# Nanobody design against ribosomal protein bS20

The helical site on small ribosomal subunit protein bS20, from unclassified Bacillota, mixes nonpolar side chains with lysines and a few acids. A binder has to cover the greasy surface while accommodating the charges around it. The structures and binding effects described here all came from computation, not experiment.

Target sequence: MSQIKSQKKRNITNEKARQANASQKSTLRTACKKVAKAVEDKNLTEAKELLKAAVALIDHSVSTGLQHQNTANRQKAHLMKLVYSLEVSAKAAE

Starting nanobody: EVQLVESGGGVVQPGGSLRLSCVASRISYNLLLMAWYRQTPGNQRDWLATIFLDGTTSYADSVKGRFTVSRDNAKNTVYLQMNSLRPEDTALYYCRDFLYDYWGQGTLVTVSS

A model of the two together, with the target as the first chain:
Amino acid sequence: MSQIKSQKKRNITNEKARQANASQKSTLRTACKKVAKAVEDKNLTEAKELLKAAVALIDHSVSTGLQHQNTANRQKAHLMKLVYSLEVSAKAAE
Amino acid sequence: EVQLVESGGGVVQPGGSLRLSCVASRISYNLLLMAWYRQTPGNQRDWLATIFLDGTTSYADSVKGRFTVSRDNAKNTVYLQMNSLRPEDTALYYCRDFLYDYWGQGTLVTVSS
Repeated sequence: MSQIKSQKKRNITNEKARQANASQKSTLRTACKKVAKAVEDKNLTEAKELLKAAVALIDHSVSTGLQHQNTANRQKAHLMKLVYSLEVSAKAAE
Repeated sequence: EVQLVESGGGVVQPGGSLRLSCVASRISYNLLLMAWYRQTPGNQRDWLATIFLDGTTSYADSVKGRFTVSRDNAKNTVYLQMNSLRPEDTALYYCRDFLYDYWGQGTLVTVSS
């Protein structure tokens, strides 16, 4: 009787972890897409604010084991390059 | 709160070399995009070089081939190696964190005979 309860509790805990990981991945993907959209819209101020939020989520994903540091570094570098090239373009037009 | 501290400035003769350092303190995140600028009195800050987290770099035409930017992620430090220095390189040199727009206090480089 106690073994069956323990196994059921572990199964519930494992499913909660899978759901949290899927939610975290979806939130992360959305944050990255928002940055790219703001860059496409040429909104530098919004792009930089969204970039800060995305970097925080990417860093969190490493601390929770969702992503390896190397993957996180590539994602951050990609987003930074998008926003940086928007800033460079805005300065040239001044 | 982030602090950026530049160091390594000084007085050198034309043709000499200096290595500047920029250390980020009071934070636990990696430096993501850092840039070096310089400023002479009465002028705006001029961009010199940029380095990304992945090691990608870019340079202003005025310093290409003479200046090299590099990074040590374990130390949260970015370097500017300046070779073949000229009197026109005399300036206050700053590092900048692109993400949060933090600037250091600057380190003075003087190139004179």

Residues are numbered sequentially along each chain, not by an antibody scheme. Every change was made in the binder, on the running best.

## N30H and F98I

Under N30H and F98I, predicted affinity went down. Binder position 30, in CDR1, had no steady contact either way. In CDR3, F98 had lain against target K48, M80, V83, Y84 and E87. Isoleucine kept the backbone hydrogen bond to K48 but packed only against Y84, and neighbouring binder leucines also lost contacts. Reduced coverage was the likely cause, though neither change was tested alone.

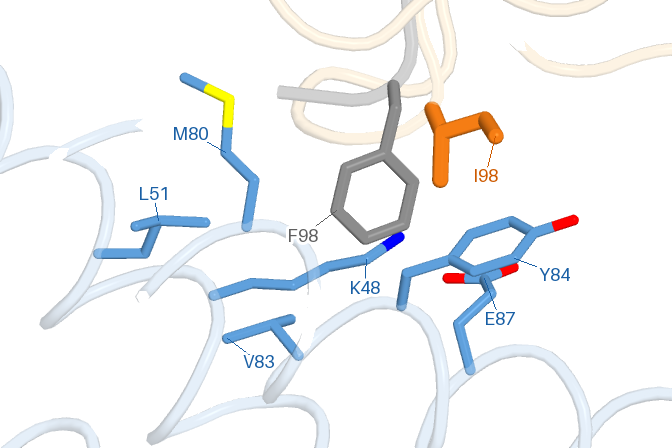
F98I near target K48, M80, V83 and Y84, with the old side chain gray, the new orange and target residues blue, as in all close-ups. Throughout, dashed lines are the polar contacts of just the one model drawn; only those that persist from model to model count as bonds in the text.

## F52T and F98L

With F52T and F98L, the binder was expected to bind far less tightly. No reliable pose emerged, so the new contacts were unknown. F52, in CDR2, had covered target M80, K81 and Y84, and removing both rings probably stripped away too much nonpolar surface.

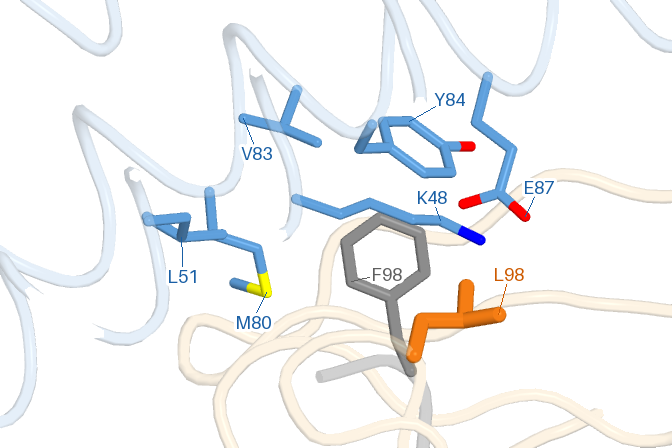
F98L near target K48, M80, V83 and Y84.

## L32D and S58N

For predicted binding, L32D with S58N was beneficial, and this variant became the running best. In CDR1, aspartate gave up leucine's contact with target V55, stayed against K76 and M80, and formed a salt bridge with K76, despite lying near the acidic D59. Binder N58, in CDR2, only grazed target Y84. The salt bridge was the likelier source of the gain, but the pair was not separated.

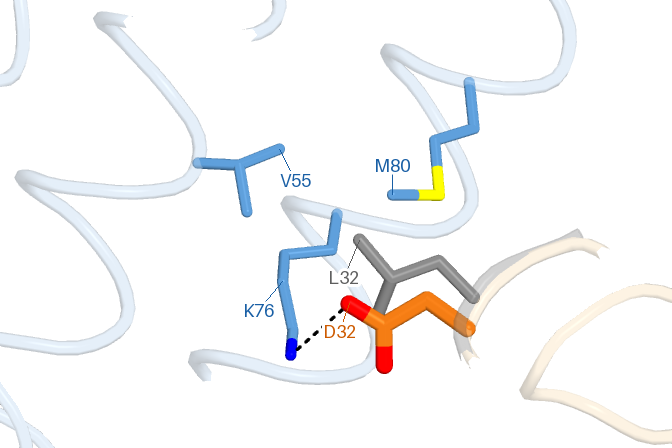
L32D near target V55, K76 and M80.

## L33S

With L33S applied, modelled binding was reduced. This CDR1 leucine had touched target M80 and Y84, whereas serine reached only M80. Binder W47 gained a hydrogen bond to Y84, but the salt bridge to target K76 and the backbone bond to K48 disappeared. Leucine's bulk may have helped seat the surrounding loops.

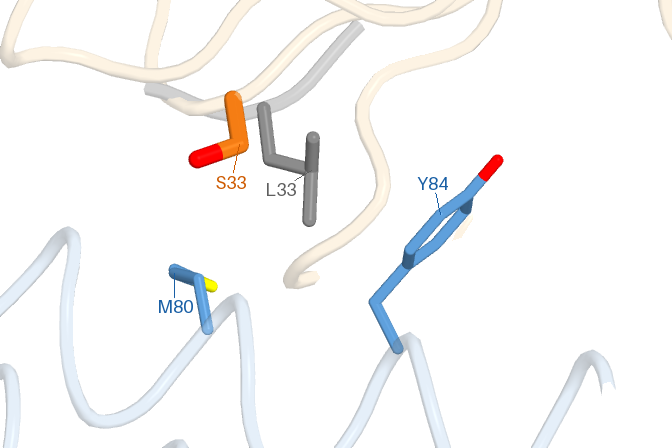
L33S near target M80 and Y84.

## F52W

F52W worsened predicted affinity. Tryptophan kept phenylalanine's contacts with target K81 and Y84 and added M80, but binder T56 lost its hydrogen bond to K81. The larger ring may have crowded that polar contact.

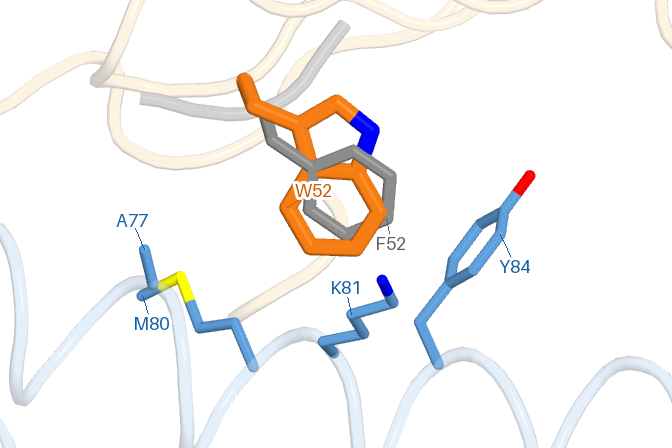
F52W near target A77, M80, K81 and Y84.

## F98P

Under F98P, computed affinity fell steeply. Proline retained only the contact with target Y84, losing V83, E87 and K48, including the backbone hydrogen bond. Binder L99 also left target V55. Proline lacks both an aromatic ring and a backbone NH, and its rigidity may have reshaped CDR3.

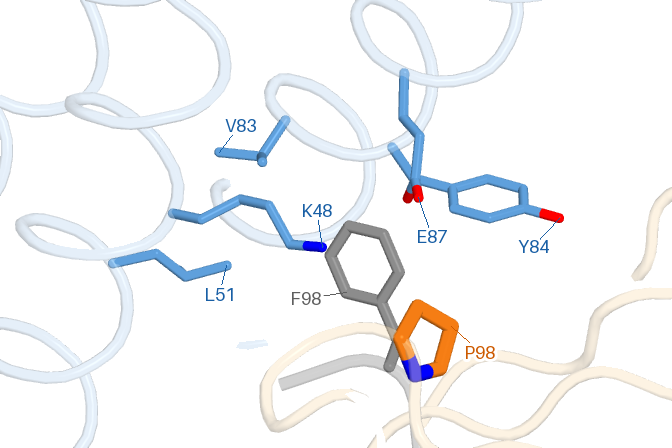
F98P near target K48, V83, Y84 and E87.

## S28T

With S28T, the binder was expected to bind about as tightly, and the change was not kept. Neither side chain at this CDR1 position steadily touched the target, so the extra methyl group apparently had little to act on.

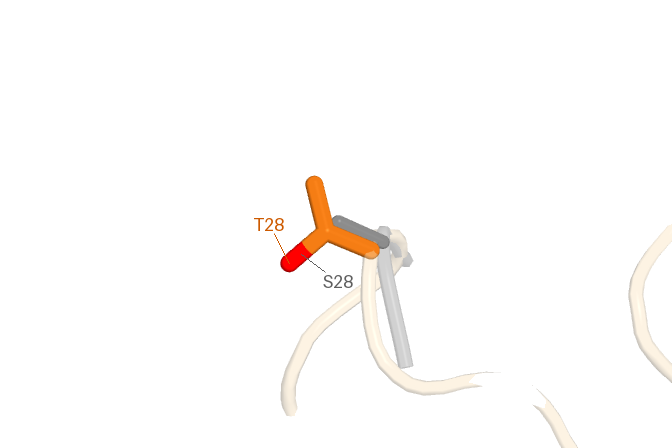
S28T, with no target residue close enough to be drawn.

## F52Y

For predicted binding, F52Y was very harmful. Tyrosine touched target M80 and K81 but lost Y84, which instead hydrogen-bonded to binder W47. The added hydroxyl may have fitted poorly among nonpolar neighbours. Together with tryptophan's result, this suggested little room for anything larger or more polar than phenylalanine.

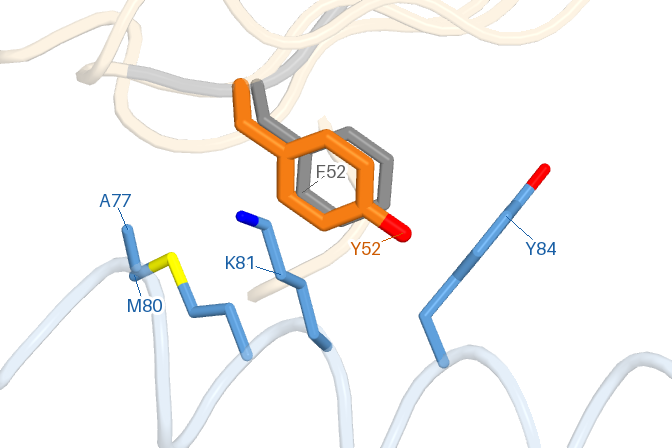
F52Y near target A77, M80, K81 and Y84.

## T50Y and Y100L

With T50Y and Y100L applied, modelled binding was greatly reduced. In CDR2, tyrosine still touched target Y84 but lacked threonine's hydrogen bond to it, and binder F52 lost hold of that ring. In CDR3, leucine only brushed target K52, where Y100 had rested. Hydrogen bonds to target K81 and K48 also vanished. Crowding near Y84 was plausible, but either change could have contributed.

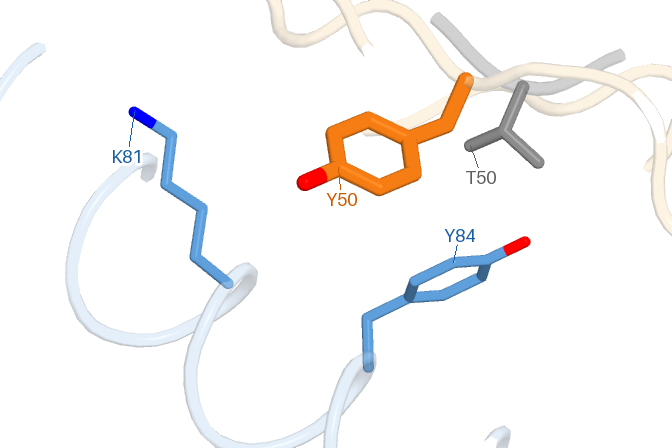
T50Y near target K81 and Y84.

## L53Q and R96I

L53Q and R96I sharply worsened predicted affinity. In CDR2, glutamine gained a hydrogen bond to target N73 but lost leucine's contact with K76. In CDR3, isoleucine made no lasting contact, removing arginine's salt bridge to target E87 along with its unfavorable proximity to K48. The lost bridge and packing may together have outweighed the gains.

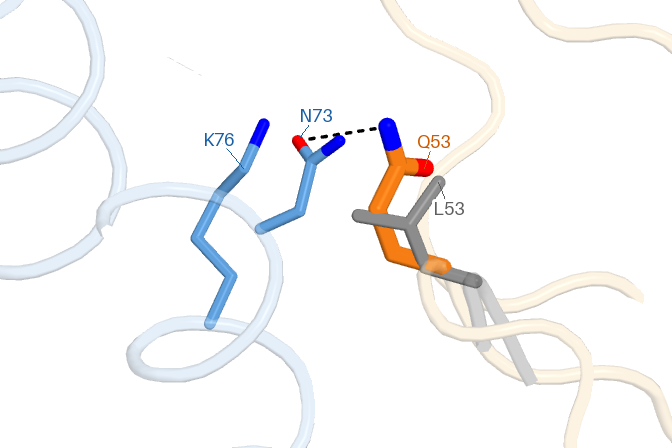
L53Q near target N73 and K76.

## F98E and L99E

Under F98E and L99E, computed affinity dropped a long way, and the model could not place the binder with confidence. L99, in CDR3, had rested on target L51, K52 and V55. Despite the nearby lysines, two carboxylates were probably poor substitutes for nonpolar side chains over this greasy patch.

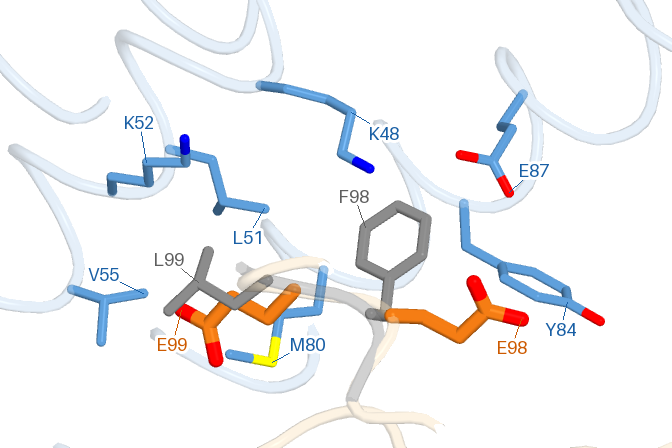
F98E and L99E, laid onto the earlier design's pose, near target K48, L51, K52, V55 and Y84.

## D32L and L99I

With D32L and L99I, the binder was expected to bind much less tightly. The restored leucine touched only target M80, forfeiting the K76 salt bridge. Binder I99, branched closer to its backbone, kept target L51 but missed K52 and V55. Both losses could have mattered.

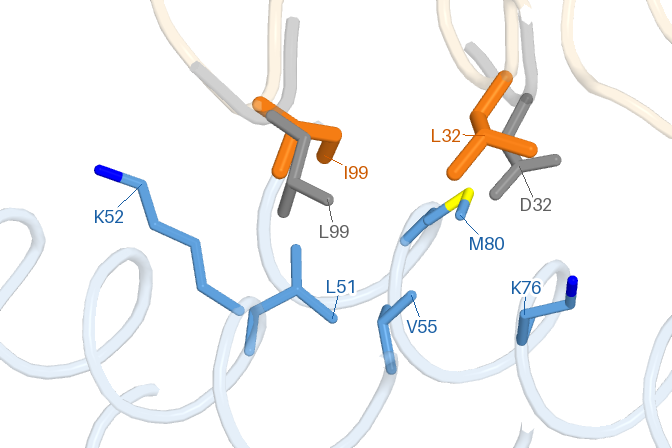
L99I and D32L near target L51, K52, V55, K76 and M80.

## N30M and L99M

For predicted binding, N30M with L99M was very harmful. Binder M30 lost asparagine's faint contacts with target D59 and K76. Binder M99 kept target L51, K52 and V55 and added M80. These contacts did not explain so large a drop.

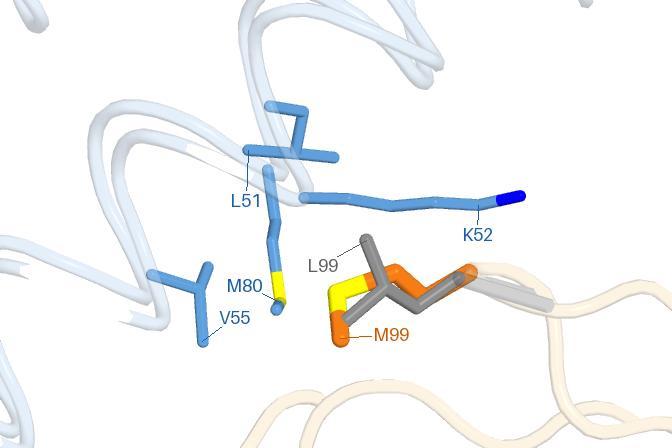
L99M near target L51, K52, V55 and M80.

## L53F

With L53F applied, modelled binding was reduced. Phenylalanine retained leucine's contacts with target N73 and K76 and reached A77 too. The contacts alone gave no reason for the loss, though a broad, flat ring may have fitted awkwardly.

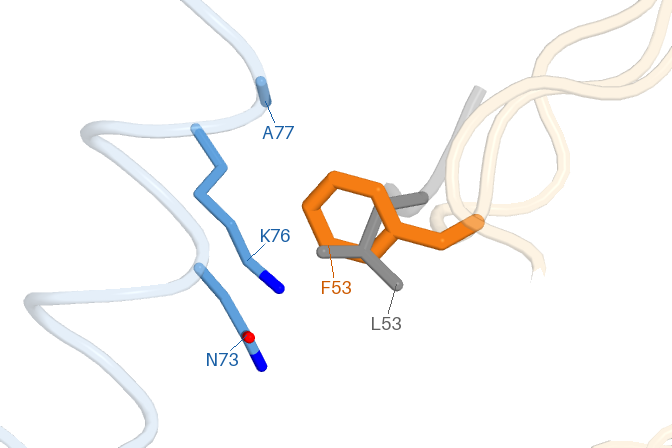
L53F near target N73, K76 and A77.

## L53I

L53I improved predicted affinity, and this variant became the running best. Isoleucine added target A77 to N73 and K76, while binder F52 regained M80. Phenylalanine at binder position 53 had reached the same three residues, so the advantage probably lay in isoleucine's compact, branched shape.

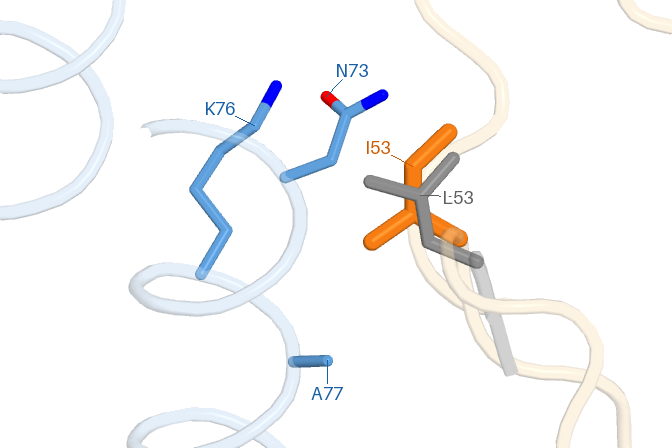
L53I near target N73, K76 and A77.

## L33S alongside I53

Under L33S, now on the design carrying I53, predicted affinity went down. Serine again kept target M80 and lost Y84. Binder T50 also stopped packing against Y84, and D32 against target K76, although CDR3 gained contacts with L51 and M80. Losing Y84 in both backgrounds suggested that leucine's reach mattered.

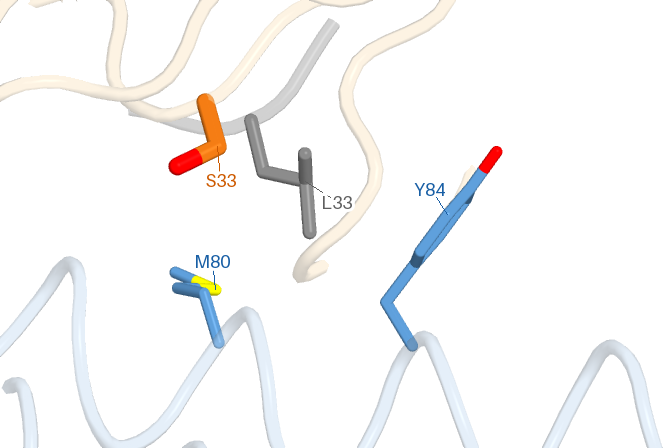
L33S near target M80 and Y84.

## The final design

The best design carried L32D, S58N and L53I. It was predicted to bind far better than the starting nanobody, with a confidently modelled interface.

Final sequence: EVQLVESGGGVVQPGGSLRLSCVASRISYNLDLMAWYRQTPGNQRDWLATIFIDGTTNYADSVKGRFTVSRDNAKNTVYLQMNSLRPEDTALYYCRDFLYDYWGQGTLVTVSS

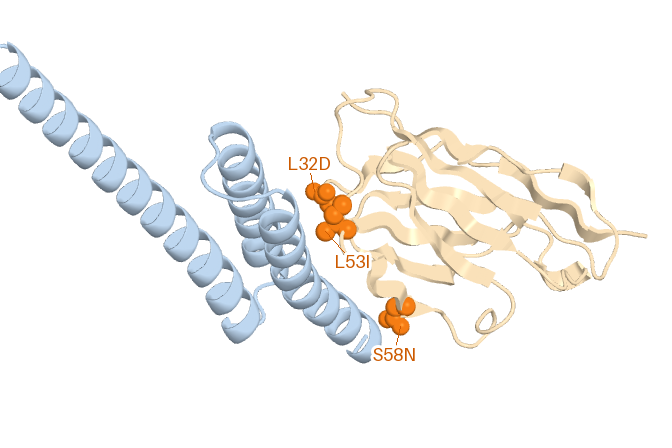
The final complex, with the target pale blue, the binder pale orange and side chains that differ from the start as orange spheres.

## What this target wants

The predictions favored a closely fitted nonpolar core. Binder L33 and F52 covered target M80 and Y84, F98 spanned K48, V83, Y84 and E87, and L99 lay over L51, K52 and V55. Binder position 53 did best with isoleucine against target N73, K76 and A77.

Around that core, the favored design paired opposite charges: binder D32 with target K76, D54 with K81, D101 with K48, and R96 with E87. The small hydroxyl side chains of binder T50 and T56 hydrogen-bonded to target Y84 and K81, respectively. None of these polar residues was changed on its own, so their individual worth remained uncertain.

In the binder, the predictions argued against serine at 33, tryptophan or tyrosine at 52, phenylalanine at 53 and proline at 98. Every variant that replaced F98 or L99 fared worse, although most carried a second change. Touching more target residues did not by itself improve predicted binding.